Designing a minibinder for a Sel1 repeat protein

The surface this binder covers lies mostly near the N-terminus of a Sel1 repeat protein from Dialister, where helices and loops display alanines and aromatic rings among charged side chains. All structures here are computed, and each change in binding is a model's judgment of the interface rather than a measurement.

The target: MGIRFYQGACRNDAKALAFFREADRLGHMKAGRWIGLLYANGKGVPRDFKKAASWYKKSADKGDITATWLLGELYEKGEGLSQSYEKTFSLYQRAAERTDIIGAPAMTRLGRLYEKGLGCPKDTAKAEELYQKAAEAGYEEAKADLARLHG

The starting binder, of 94 residues: RRRRRRREEEEEDRFERFARPFIKLMTKLREKANFNFPWFDFDGDDYPEDELKSRARSNFADVIKYLEKNGLMPFSPEEEEDFLELFILYLMLL

This is the structural model for those sequences.
Amino acid sequence: MGIRFYQGACRNDAKALAFFREADRLGHMKAGRWIGLLYANGKGVPRDFKKAASWYKKSADKGDITATWLLGELYEKGEGLSQSYEKTFSLYQRAAERTDIIGAPAMTRLGRLYEKGLGCPKDTAKAEELYQKAAEAGYEEAKADLARLHG
Amino acid sequence: RRRRRRREEEEEDRFERFARPFIKLMTKLREKANFNFPWFDFDGDDYPEDELKSRARSNFADVIKYLEKNGLMPFSPEEEEDFLELFILYLMLL
């Protein structure tokens, strides 16, 4: 299963935002991840990567694996944040401690950093190991990266 | 255009008013020691969105029936679609 994006579980994105804000006030860990995705995609609110990063961080600090590597992506691309491969690497590494399908997007992204030596010394063997683990968890992007590396 | 904007604001205010008590109700139901609902064994991250919606709809009638039987129903029958939307969003938090 690839990255799970908000795809309109509720037909009104403003309603979804209001719901997740109340969930956040009540301490639900995943709320910030969903609010961040709404801001990152301009759903129910104007797109705002700075707010997306803030909300992702709130959920990531509570242990949300998906929010953690989503925040890493913002650092990787410099969206709403100053670009930083060091912070990207740290966040992907933290999320990749989870080795099932939930952590597979992070393992794959961490592998790409190792393959190119971004934020870390280049290490193609480590990249292959991470792609293999993510592919074994069922993550299709990792299967493609593994095939490319072997081809 | 003014009337359309007022209607949207009124719907959003009503939805927001229901979201907090709904989340509290569902959370309380999940915490009861003598309460074992199969539909609360959900991990929303295990399912694609379409499958999550399908599972929510499949369990919706049972959730409504339970809430009515126990005097916990916070919505009128006219608000049933809003309740389904809240239920789907709640499953995404699990």

Binder helices 1 and 3 lie against the target's helical face around F19, while helix 2 meets the target loop at Q7, G8 and A9. Each round makes mutations in the working design, the best binder so far, and is compared with it.

Q: What happens to binding when the binder carries K53E+L93Y?

A: Binding probably deteriorates. In helix 2, K53 hydrogen-bonds to the backbone of target G8, which glutamate cannot do in the same way. In helix 3, L93 nestles among target F19, F20, A23, H28 and A31, whereas tyrosine lies against target F5, F20 and W34, perhaps because its ring does not fit the old site. The starting binder remains the working design.

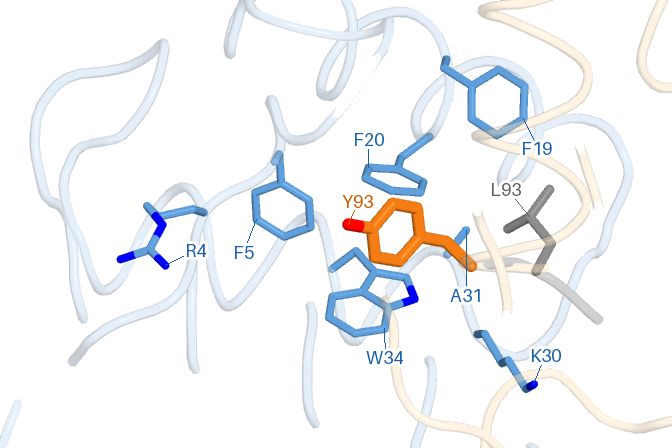
L93Y near target F19, F20 and W34, with the old side chain gray, the new one orange and target residues blue. In every panel, a dashed line is a polar contact in that particular model; only those that persist from model to model count as bonds in the text.

Q: Suppose Y90D+M92E were introduced. What would happen to binding?

A: It would probably weaken sharply, and the model cannot place the binder reliably. Both sites are in helix 3. Y90 only grazes the target, but M92 rests on target Y6, A9, F20 and W34. A carboxylate among those rings would be costly to strip of water, though either mutation could contribute.

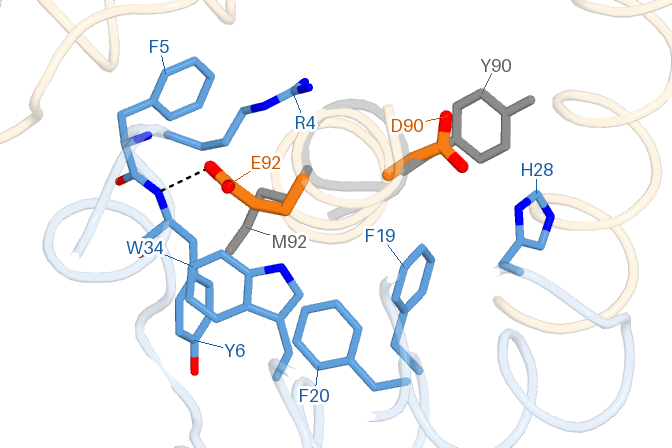
M92E and Y90D with target Y6, F19, F20, H28 and W34.

Q: What is the expected binding outcome of E16Y+L93E?

A: Probably greatly diminished binding, with no dependable docking. E16, in helix 1, touches target A18, and tyrosine adds bulk there. The likelier problem is L93E, which brings charge to a largely nonpolar site.

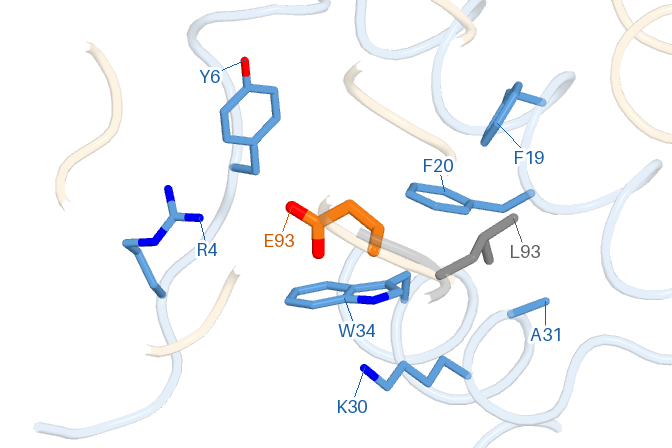
L93E with target F19, F20, A31 and W34.

Q: Does the I23R+E85D variant lose affinity for the target?

A: Yes, a large loss is predicted, and its placement is uncertain. I23, in helix 1, fits against target F19, E22, A23, L26 and H28, a mostly hydrophobic patch that plausibly suits arginine poorly. E85D also shortens a helix 3 side chain that touches target C10.

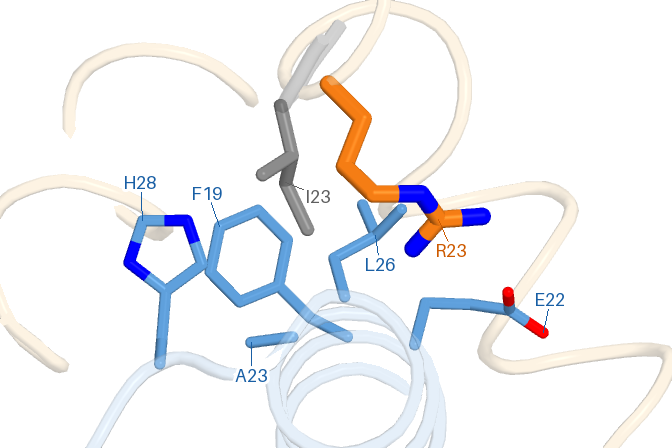
I23R laid onto the earlier design's pose, with target F19, E22, A23, L26 and H28.

Q: How does binding respond to E12L+L86A?

A: Binding probably improves. In helix 1, E12 touches target A14, and leucine adds packing against target K15, whose long carbon stem can accommodate a nonpolar neighbor. In helix 3, alanine keeps L86's contact with target F19, and binder F15, F22 and Y90 now reach that ring too. The smaller residue may let the helices settle around it, but the two effects cannot be separated. This becomes the working design.

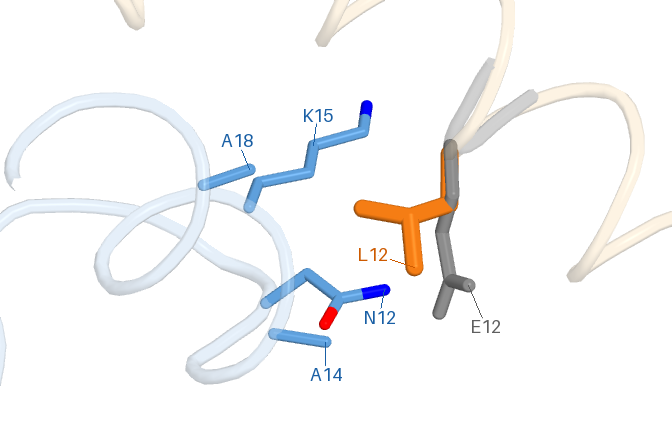
E12L with target N12, A14, K15 and A18.

Q: Suppose E16T+D82F were introduced. What would binding do?

A: It would likely improve. Threonine keeps E16's contact with target A18 while removing a charge. In helix 3, D82 gives up a salt bridge with target K15, and phenylalanine only brushes that lysine. Binder E49 and L89 gain packing on target Q7 and C10, respectively, but the contacts do not clearly explain the gain. Both mutations join the working design.

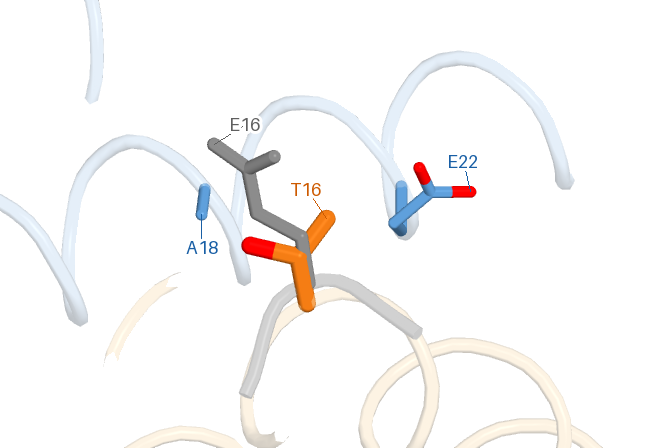
E16T with target A18 and E22.

Q: What binding outcome is expected from A19S+D46L?

A: Probably unchanged binding. In helix 1, serine preserves A19's contact with target F19 and also touches target E22. The loop residue D46 hardly meets the target, and leucine there reaches target I102. These added contacts seem to bring little, and neither mutation is kept.

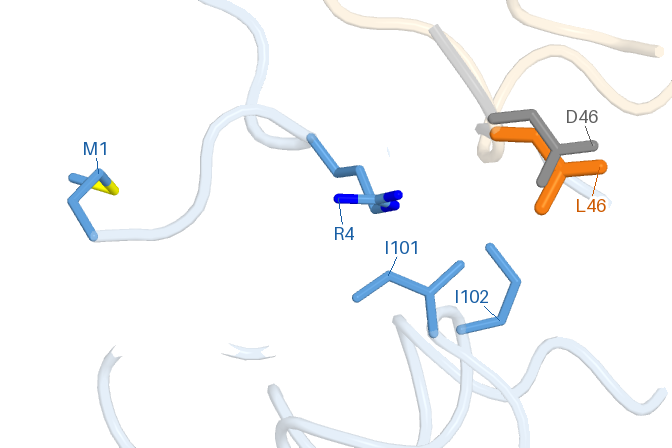
D46L with target M1, R4, I101 and I102.

Q: Does I23R+E49Y cost the binder affinity?

A: Yes, a great deal is predicted to be lost. The binder shifts, and of I23's target partners arginine keeps only H28. In helix 2, E49 packs against target Q7 and A9 and hydrogen-bonds to the A9 backbone; tyrosine lies on target G8 and A9 without that bond. Arginine at 23 has now accompanied a steep decline with two different partners, which makes it suspect.

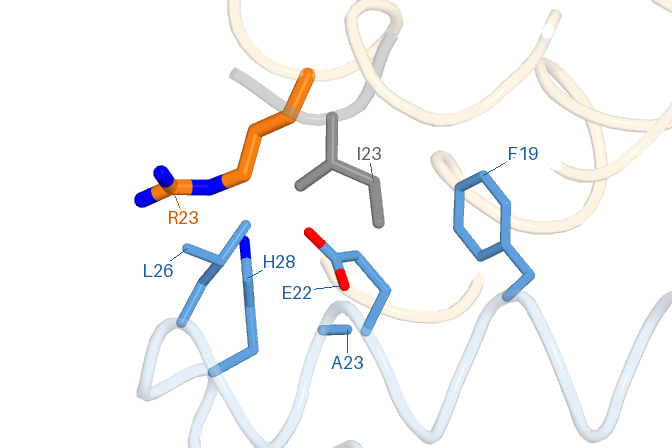
I23R with target F19, E22, A23, L26 and H28.

Q: What happens to binding with E49L+L89F?

A: Binding probably deteriorates. In helix 3, L89 sits against target C10, A16, F19 and F20, and phenylalanine retains these while adding target K15. Leucine at 49 still touches the target loop, but its side chain cannot hydrogen-bond. The missing bond may outweigh the extra packing, or the ring may fit less comfortably.

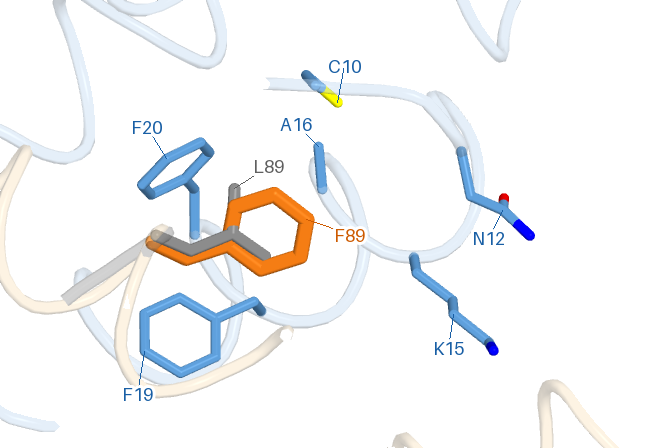
L89F with target C10, K15, A16, F19 and F20.

Q: Suppose the binder carried F15L+E49K. How would it bind?

A: It would probably bind far more weakly. In helix 1, F15 spans target K15 and F19, but leucine reaches only the lysine. E49K reverses a charge and abandons target Q7 and A9, merely skimming target R4. Binder T27 also loses its hydrogen bond to target H28, so the disturbance appears to spread.

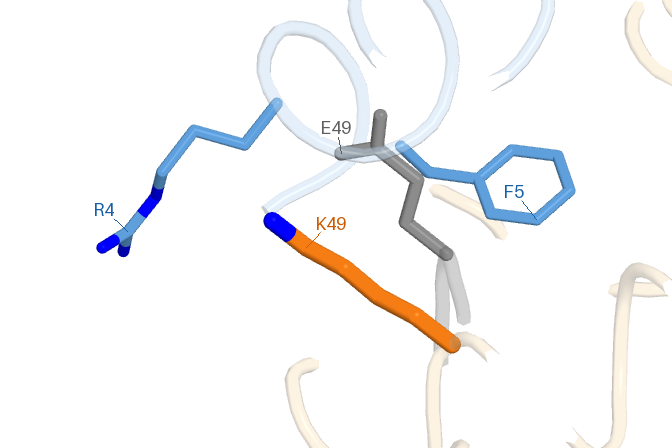
E49K near target R4 and F5, with the old binder laid onto the new pose.

Q: What is the expected outcome of I23K+D43L?

A: Probably much diminished binding, with no convincing arrangement of the complex. Lysine, like arginine, brings charge to the patch that I23 covers. Leucine at loop position 43 also removes a salt bridge to target K30, so both may take a toll.

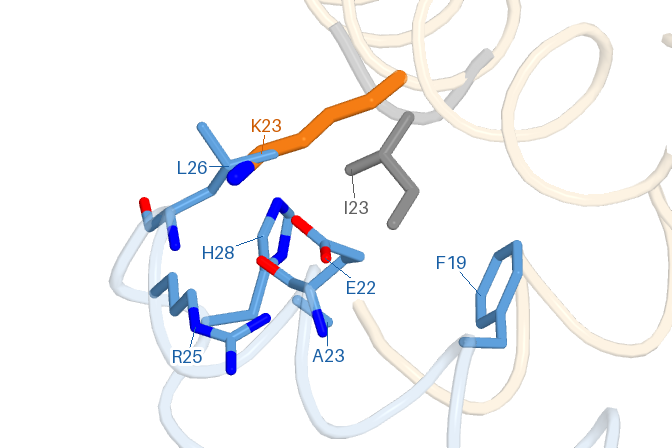
I23K laid onto the earlier design's pose, with target F19, E22, A23, L26 and H28.

Q: Does the T16E+Y47M variant lose affinity?

A: No, predicted affinity is about preserved. The restored glutamate touches target A18 just as threonine does. In the loop, Y47 has only a glancing contact with target M1 and G2, and methionine has no lasting one. This hints that threonine at 16 is not essential to the earlier gain. The working design stays as it is.

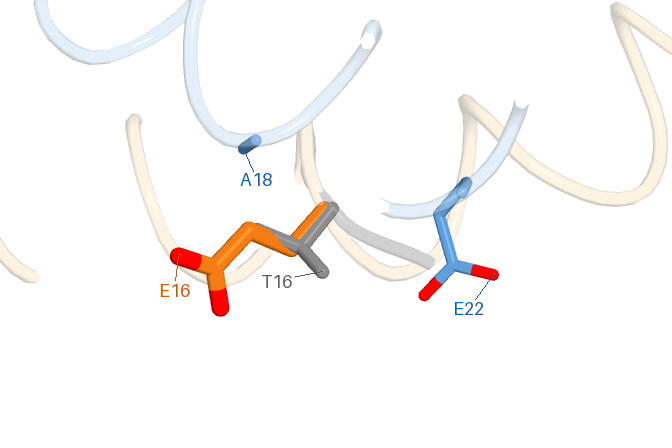
T16E with target A18 and E22.

Q: What happens to binding when the binder carries F22I+I23Y?

A: Binding probably deteriorates badly. Isoleucine at 22, in helix 1, loses the phenylalanine's contact with target F19. Tyrosine at 23 keeps target F19, A23 and L26 but leaves E22 and H28, and the hydrogen bond from binder T27 to target H28 disappears. No charge is added here, so shape may matter as well.

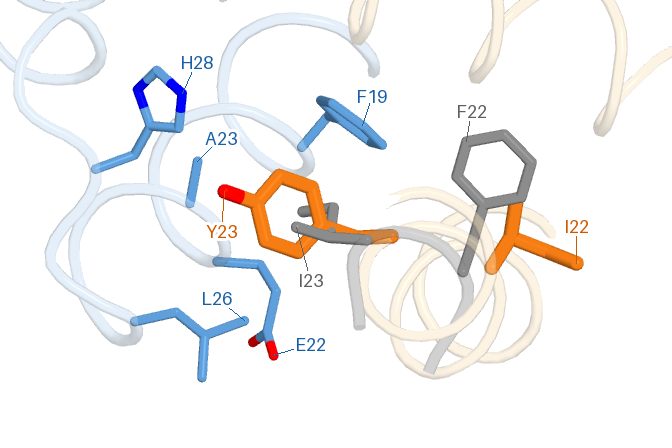
I23Y and F22I with target F19, E22, A23, L26 and H28.

Q: Suppose E85D+L89I were introduced. What would happen to binding?

A: It would probably weaken. In the working design, E85 forms a salt bridge with target K15, which the shorter aspartate scarcely reaches. Isoleucine at 89 loses target C10. The binder also shifts, and its D45 loses salt bridges to target K30 and R33. Even conservative swaps can apparently change how the binder sits.

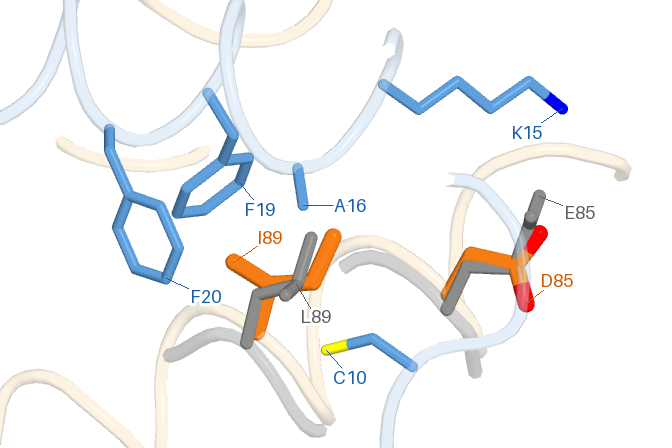
L89I and E85D with target C10, K15, A16, F19 and F20.

Q: What binding outcome is expected from F15I+E49D?

A: Probably diminished binding. Isoleucine keeps F15's contacts with target K15 and F19, although binder E11 and L12 stop packing on that lysine. Aspartate at 49 retains the charge but has no stable contact with the target, suggesting that glutamate's length matters.

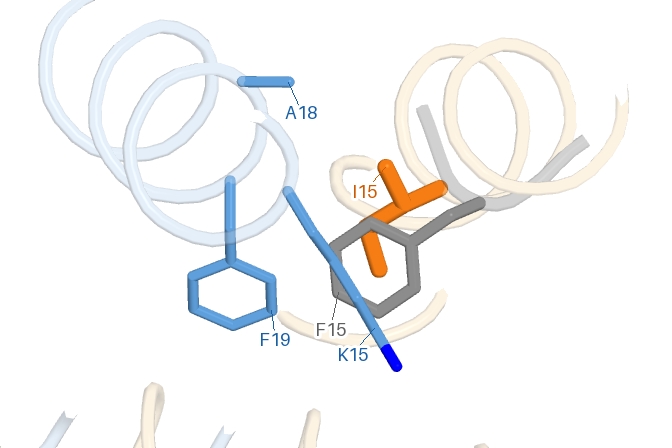
F15I with target K15, A18 and F19.

Q: Does the R20E+L93D variant lose affinity?

A: Yes, the predicted loss is large, and the model finds no trustworthy docking. In helix 1, R20 leans on target L26 and forms a salt bridge with target E22, which glutamate would be expected to repel. L93D puts an acid where leucine meets target F20, A23, H28 and A31. Either could be enough.

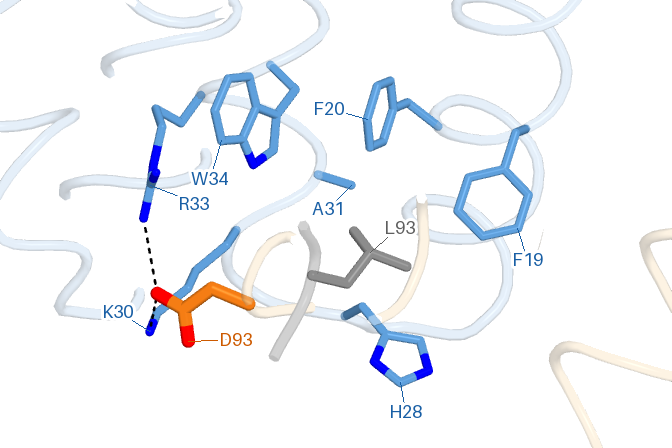
L93D with target F19, F20, H28, A31 and W34.

Q: What happens to binding with F15W+L93W?

A: Binding probably deteriorates. Tryptophan at 15 keeps both of phenylalanine's partners and adds a hydrogen bond to the backbone of target K15. Tryptophan at 93, much like tyrosine, leaves target A23, H28 and A31 for the region around target F5 and W34, and binder E49 loses its bond to the target A9 backbone. The new contacts apparently do not compensate.

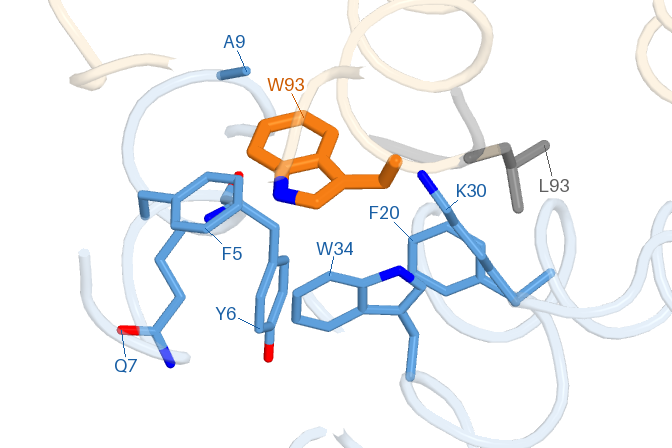
L93W with target F5, Y6, A9, F20 and W34.

The best design overall carries E12L+E16T+D82F+L86A. It is predicted to bind far better than the starting binder, and its interface is modelled with confidence.

Its sequence: RRRRRRREEEELDRFTRFARPFIKLMTKLREKANFNFPWFDFDGDDYPEDELKSRARSNFADVIKYLEKNGLMPFSPEEEEFFLEAFILYLMLL

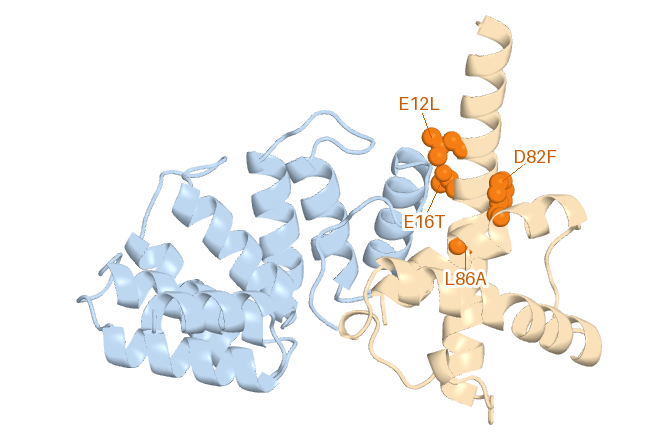
The final complex, with the target pale blue, the binder pale orange and side chains that differ from the start as orange spheres.

What, then, does this target want? Because mutations come in pairs, preferences at single positions are inferences. The predictions favor a closely fitted hydrophobic center around target F19 and F20, supplied by binder F15, F22, I23, L89, M92 and L93. They also favor leucine at binder position 12 together with alanine at 86, and threonine at 16 together with phenylalanine at 82, though 16 seems tolerant.

Around that center, the favored design keeps polar side chains with the right reach: binder E49 and K53 for the target's loop backbone, T27 for target H28, R20 for target E22, E11 and E85 for target K15, and D43 and D45 for the basic patch at target K30 and R33. The predictions argue against charge at binder positions 23, 92 and 93, against aromatic rings at 23 and 93, and against shortening or otherwise replacing E49.